Nanobody design against a Corynebacterium HAD-IA family hydrolase

The target is a HAD-IA family hydrolase from Corynebacterium: MALLIFDIDGTLIDSQPGIEASIRRTLSAYSIPHPEPDWFRSVLGPKIEHTFASLGLGADAVAHYREHYVKNGISQARLYPGIAELLAELVDAGHTLATASNKQLTTAHLALDHFDIKHHFSHIGGTTPTLNSKAAIIGDVLSQLTRHDTTVMIGDRLHDVEGARSHSIPTIVVGWGYGNANEWSCGEAFAPTVADLRGLIP

The starting nanobody, numbered sequentially rather than by an antibody scheme: QVQLVESGGGLVQAGDSLRLSCAASGRINIVAEMGWFRQAPGKERERVASIYSIFGDTDYADSVKGRFTISRDNAKRTLYLQMNTLKPEDTAVYYCAAARGDRYIYWGQGTQVTVSS

Modelled complex:
Amino acid sequence: MALLIFDIDGTLIDSQPGIEASIRRTLSAYSIPHPEPDWFRSVLGPKIEHTFASLGLGADAVAHYREHYVKNGISQARLYPGIAELLAELVDAGHTLATASNKQLTTAHLALDHFDIKHHFSHIGGTTPTLNSKAAIIGDVLSQLTRHDTTVMIGDRLHDVEGARSHSIPTIVVGWGYGNANEWSCGEAFAPTVADLRGLIP
Amino acid sequence: QVQLVESGGGLVQAGDSLRLSCAASGRINIVAEMGWFRQAPGKERERVASIYSIFGDTDYADSVKGRFTISRDNAKRTLYLQMNTLKPEDTAVYYCAAARGDRYIYWGQGTQVTVSS
């Protein structure tokens, strides 16, 4: 049986409405003009610190964003259809599940609790002051769990593929998240739908 | 969407070895599993060997265990069947196939293997 490592945003949870709302709230608080709507697709997946740095904003803006996201943004997110059932089936098949997300670790716990899927995961990986790249977060997951014969990353963006490859881990890229057609071909396998993802996993 | 082309079949003597190849093209990244099937005259098509695309687990029919080996070369997009210690009862048309989910839906045209006694 395998270790399956999931990204959160764009893979388990459709976080875009909440992330956009929380970014917009923070930009308004700092009197920054709001970017065009298409810009928001480019900031789903990377760390929020990178997003605010690209706008000339630092740690205090990140803190403002996180406070709004915890209070309001999570409730504007949705679980992708079929995810809860998929996670239960994979645990029942004997797989070990973990997350590796650029989302702040405390926020990742809250989001997974909100959707009642946290209990499926043996380890929840997210961003901390010392784990600040996808590769580092995946490394932490591997250090916290017993060795598995097979490990596979499941994500929607190129950074999921790159982070996993730094550990010689193949990635299944999903088609329902925030990636584009170039990203759909960048991993070792591609799942257009949640049913297709289940079909790729024994 | 997925194209499969077999090669490497032919006429051999009992005890010989052959290696079959299957070139895969198209959208192979959606394929969960690949396999080799065979059909002898007057018989139903049967699974010979299979391999999961990303997880790598293999499975073999009892009649070929220890003699046949399935493998793949992801860089060349090629599936192989190494057939050792061939027997006359291995005579069949061999098909490369690929599954989406748990159903084999993509098939090659087949390559004949004939093992004379």

All structures and outcomes here are predictions, untested by experiment.

Round 1 tries D102→Y in the binder's CDR3, where the aspartate has no lasting target contact. The replacement appears to leave predicted binding about the same and is not kept. The tyrosine lies against target G199 and hydrogen-bonds to the backbone of R198, so added contacts need not bring a gain.

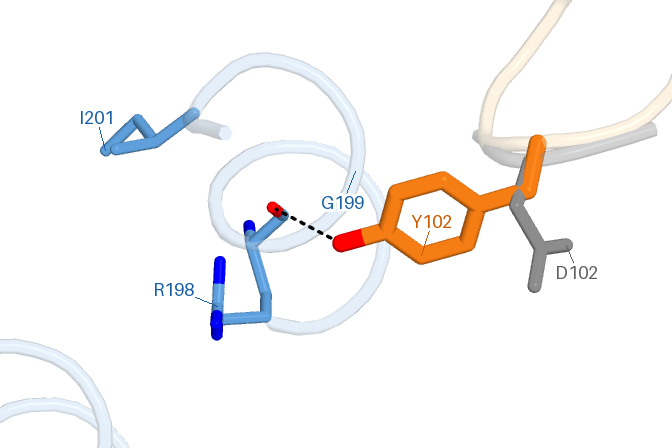
D102→Y, with the old side chain gray, the new one orange, and target R198, G199 and I201 blue. Here and below, any dashes link polar atoms that lie close in one sampled model; the discussion ignores those that don't recur across predictions.

Round 2 makes N29→L in CDR1. The asparagine rests on target A189 and F190 and shares a backbone hydrogen bond with F190. In this binder, the replacement is a large setback for predicted binding. The variant cannot be placed reliably; asparagine may support the loop shape that pairs the two backbones.

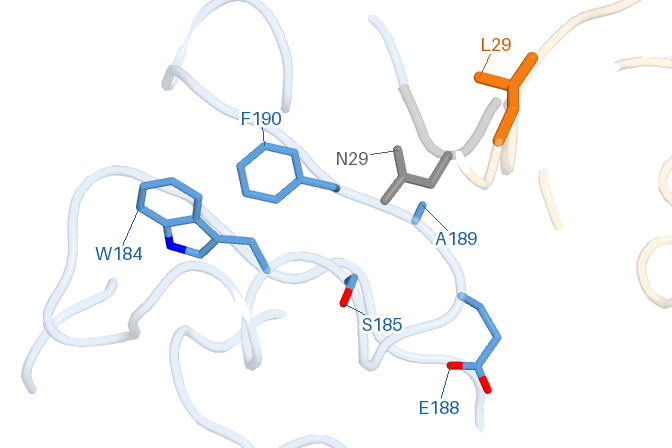
N29→L overlaid on the earlier pose, near target E188, A189 and F190.

Round 3 tests S53→L in CDR2, at a serine with no stable target contact. Judged against the best design so far, it improves predicted binding and is carried forward. The leucine makes no stable contact either, but binder I54 gains target V152, E188 and A189, while binder F55 loses T150. The benefit may be indirect, through the positioning of the loop.

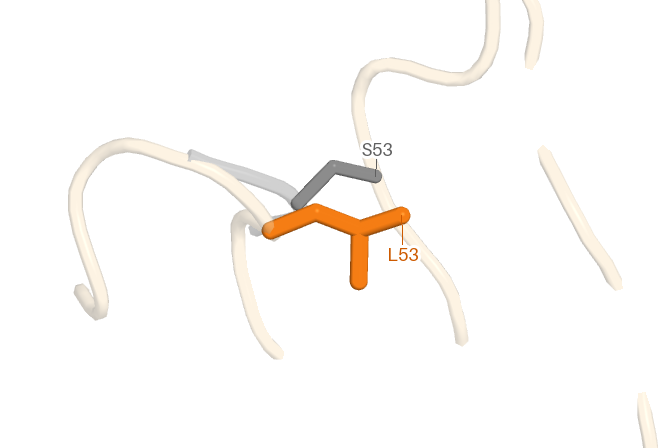
S53→L, with no target residue near enough to draw.

Round 4 combines A32→W, F55→Q and D57→Y. Binder A32 sits on target L200, D57 grazes P202, and F55 covers a hydrophobic target patch of A2, L4, V152, I172, I201 and P202. The model expects binding to fall sharply. No dependable pose emerges. A polar glutamine plausibly suits that patch poorly, though the other replacements may contribute.

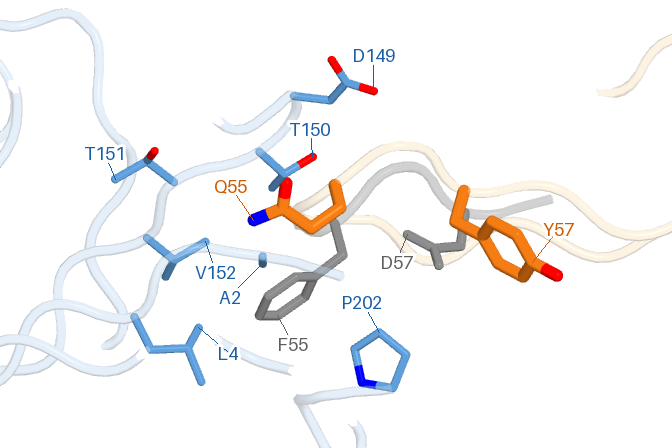
F55→Q and D57→Y overlaid on the earlier pose, near target L4, V152 and P202.

Round 5 makes R27→S, F55→M and R100→H. Binder R27 brushes target F190, F55 occupies the patch, and R100 forms a salt bridge with target D196. Of the two designs, the best so far is by far the better predicted binder. S27 and H100 hold no contacts, M55 touches only target T150, I201 and P202, and binder N29 loses A189. The missing salt bridge and thinner packing are both likely costs.

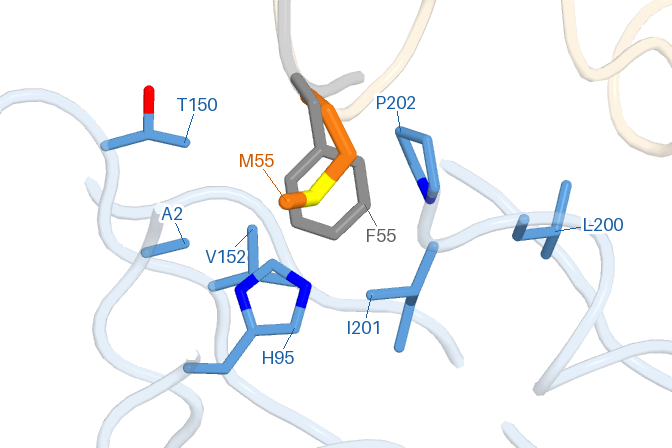
F55→M beside target T150, I201 and P202.

Round 6 joins I30→V, I54→W and R100→H. Binder I30 skims target F190 and L200, I54 meets V152, P170, E188 and A189, and R100 pairs with D196. The prediction classes this set as strongly affinity-reducing. Its binding geometry is uncertain, but tryptophan may be too bulky here, and a mostly uncharged histidine is a poor substitute for arginine.

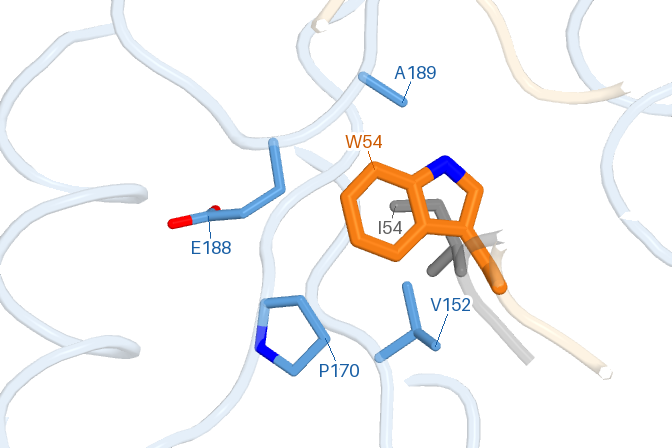
I54→W beside target V152, P170, E188 and A189.

Round 7 tries I30→G, R100→L and G101→R. Binder I30 lightly touches target F190 and L200, R100 bridges to D196, and G101 grazes G199. Together they appear to impair predicted binding severely. The model finds no convincing placement. Leucine cannot form the salt bridge, and an arginine one position along may be unable to take it over.

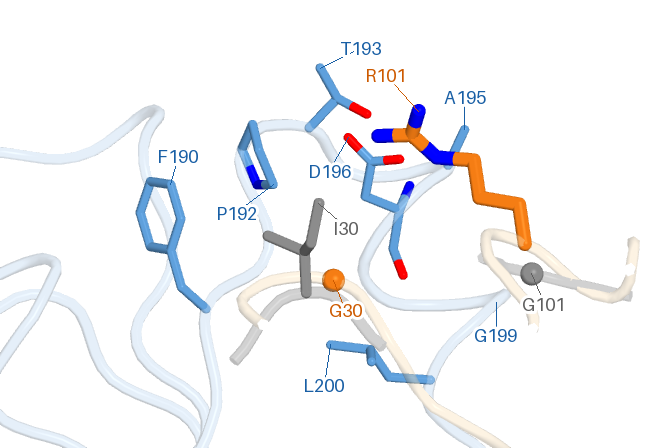
I30→G and G101→R overlaid on the earlier pose, near target F190, D196 and G199.

Round 8 combines Y52→D, F55→Y and G101→D. Binder Y52 leans on target P202, F55 covers the patch, and G101 skims G199. In this binder, the set is a major setback for predicted binding. With no reliable pose, the cause is open: the tyrosine hydroxyl may fit the patch badly, or the new acids may be unwelcome near target D196 and the chain's end.

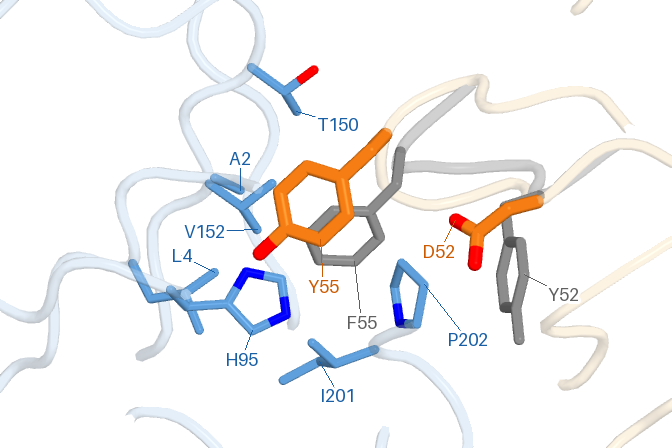
F55→Y and Y52→D overlaid on the earlier pose, near target V152, I201 and P202.

Round 9 makes Y52→W in CDR2, where the tyrosine contacts target P202. Against the best design so far, it confers better predicted binding and is kept alongside S53→L. Tryptophan spans target L200, I201 and P202, although binder F55 loses I172. The larger ring probably buries more of this nonpolar stretch.

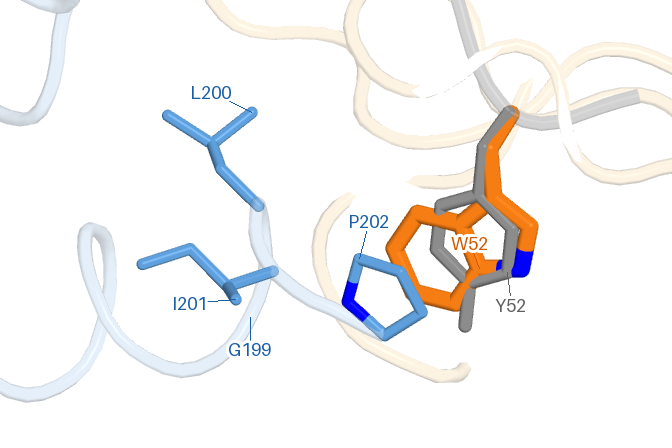
Y52→W beside target L200, I201 and P202.

Round 10 tests V31→Y, R100→G and G101→T. Binder V31 and G101 brush target L200 and G199 respectively, while R100 pairs with D196. Binding is expected to drop steeply. Y31 still only brushes L200, and G100 holds no contact. T101 lies against target D196, G199 and L200 and hydrogen-bonds to D196, which apparently does not make up for the lost charge pair.

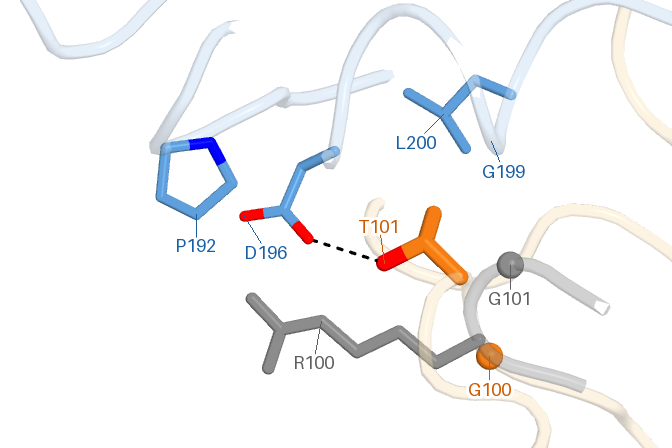
G101→T and R100→G beside target D196, G199 and L200.

Round 11 changes CDR1 with N29→G, I30→D and V31→I. Binder N29 rests on target A189 and F190, I30 grazes F190 and L200, and V31 grazes L200. The best design so far is much the better predicted binder of the two. G29 keeps the backbone bond to F190 but loses the packing, while D30 and I31 remain peripheral. Binder F55 gains target I172 and a backbone bond to T150, but R100 loses its salt bridge, suggesting a shift across the interface.

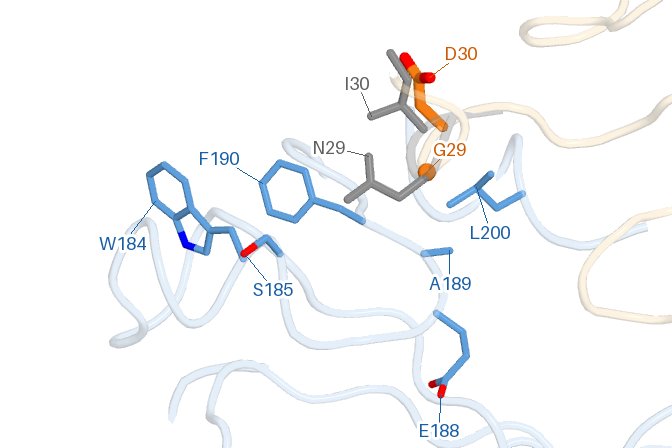
N29→G and I30→D beside target A189, F190 and L200.

Round 12 makes F55→S, R100→G and G101→P, at residues that respectively cover the target patch, pair with D196 and skim G199. The variant is classed as strongly affinity-reducing by the model. No trustworthy pose results, plausibly because the aromatic ring and the positive charge disappear together.

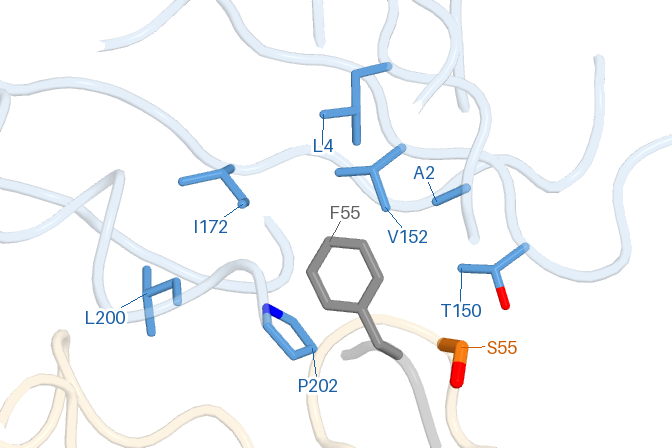
F55→S beside target A2, L4, V152 and P202.

Round 13 tries W52→L, F55→I and G101→L. Binder W52 spans target L200 to P202, F55 fills the patch, and G101 brushes G199. The set appears to weaken predicted binding greatly. L52 retains only target P202, I55 touches just T150 and I201, and L101 reaches A195 and D196. Binder I54 trades target E188 for I172. The smaller aliphatic side chains probably cover too little of the surface the rings occupied.

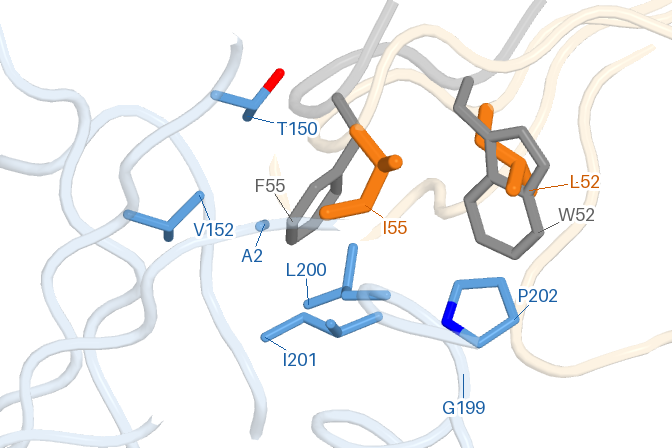
F55→I and W52→L beside target T150, I201 and P202.

Round 14 returns to D102→Y, now with binder L53 and W52 in place; the aspartate still has no lasting contact. The change is roughly neutral for predicted binding and is not kept. Y102 lies on target G199 and hydrogen-bonds to R198 and the backbones of R198 and I201, while binder F55 gains a backbone bond to T150. These contacts do not explain the lack of gain.

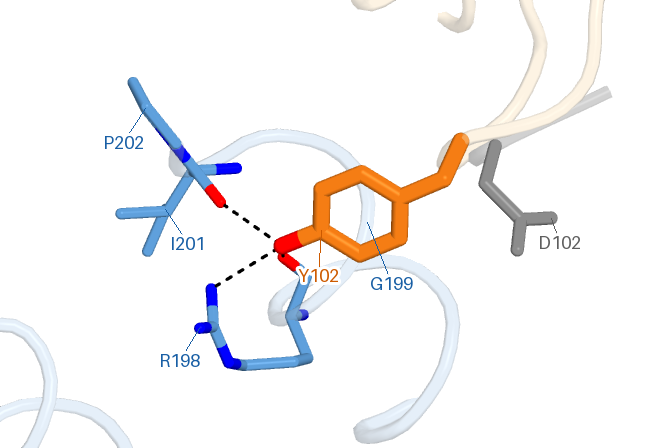
D102→Y beside target R198, G199, I201 and P202.

Round 15 tests F55→L alone, where the ring contacts target A2, L4, V152, I201 and P202. Compared with the best design so far, it diminishes predicted binding. Leucine keeps A2 and P202 and adds packing and a backbone bond with T150, but loses L4, V152 and I201. Hydrophobicity alone seems insufficient without phenylalanine's reach and flat shape.

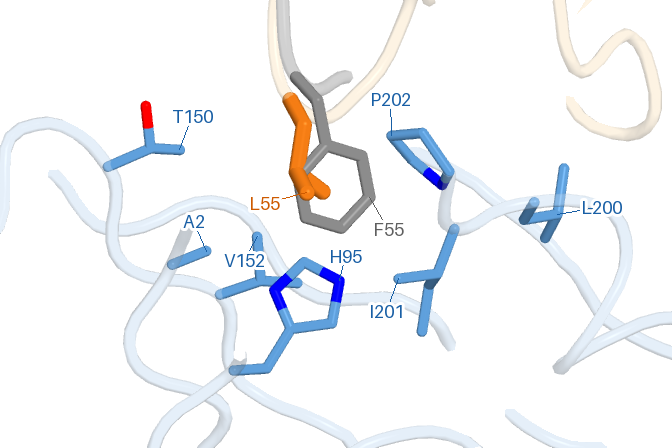
F55→L beside target A2, T150, V152 and P202.

Round 16 makes I30→Y, at a CDR1 residue that only grazes target F190 and L200. The model expects binding to hold about level, and isoleucine stays. Tyrosine settles against target F190 and P192, and binder F55 gains a backbone bond to T150. Extra packing at this position may simply be worth little.

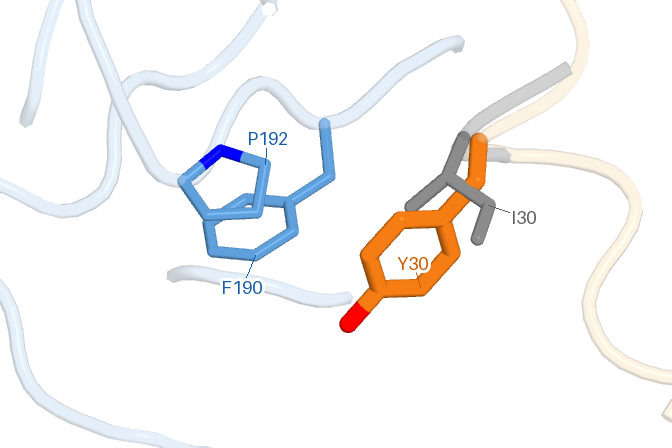
I30→Y beside target F190 and P192.

Round 17 combines A32→H, F55→I and R100→H, whose original side chains meet target L200, the hydrophobic patch and D196 respectively. Between this variant and the best design so far, the latter is predicted to bind far better. The variant has no dependable pose. Losing both ring and charge is a likely cause, and H32 may add crowding.

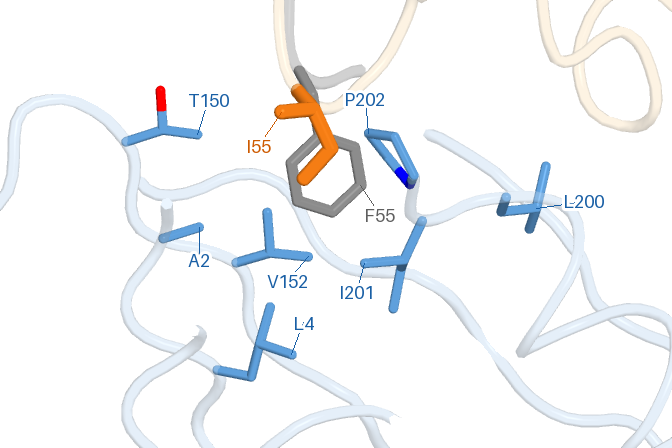
F55→I beside target A2, L4, V152 and I201.

Round 18 joins A32→G, I54→V and D102→Y. Binder A32 sits on target L200, I54 meets V152, E188 and A189, and D102 has no stable partner. The prediction classes the set as affinity-enhancing, and all three are kept. G32 only skims target G199 and L200, while V54 contacts V152 and P170. Y102 repeats its round 14 contacts and also lies against target R198, and binder F55 gains a backbone bond to T150. The smaller residues may let the tyrosine seat better, but no single replacement can be credited.

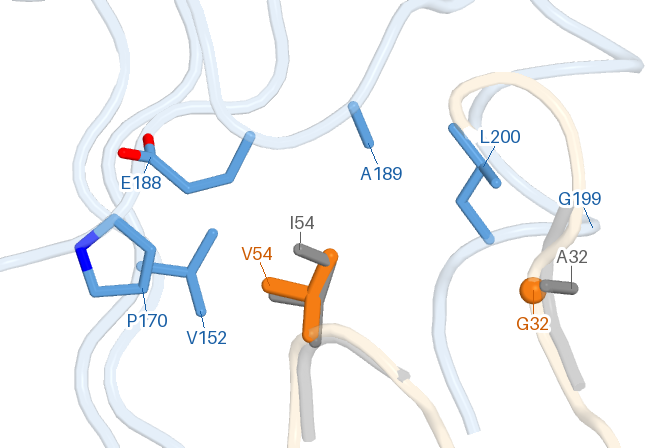
I54→V and A32→G beside target V152, P170, G199 and L200.

The best design overall carries A32→G, Y52→W, S53→L, I54→V and D102→Y, and is predicted to bind far better than the start, with a confidently modelled interface: QVQLVESGGGLVQAGDSLRLSCAASGRINIVGEMGWFRQAPGKERERVASIWLVFGDTDYADSVKGRFTISRDNAKRTLYLQMNTLKPEDTAVYYCAAARGYRYIYWGQGTQVTVSS

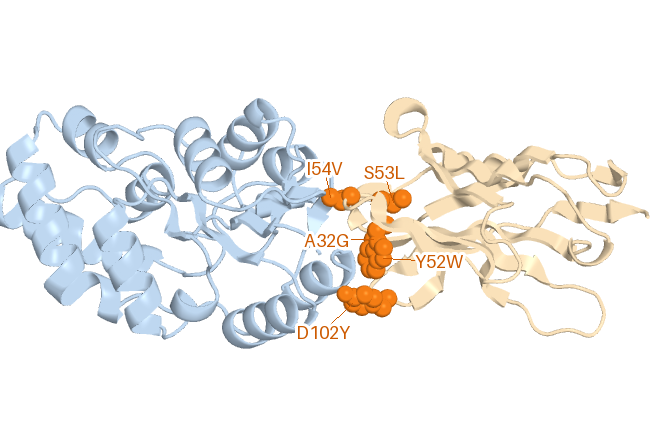
The final complex, with the target pale blue, the binder pale orange and side chains that differ from the start as orange spheres.

For this target, the predictions favor an aromatic CDR2: phenylalanine at binder position 55 on the hydrophobic patch, and tryptophan at 52 across target L200 to P202. Between them they favor leucine at 53, apparently for loop shape, and a modest aliphatic residue at 54. On either side, they favor keeping binder N29 paired with the backbone of target F190, and binder R100 with target D196, although R100 is never replaced alone. Tyrosine at 102 bonds to target R198 and I201, but accompanies a gain only together with G32 and V54. The predictions argue against smaller or more polar residues at 55, leucine at 29, and removing the charge at 100, even when new contacts form nearby.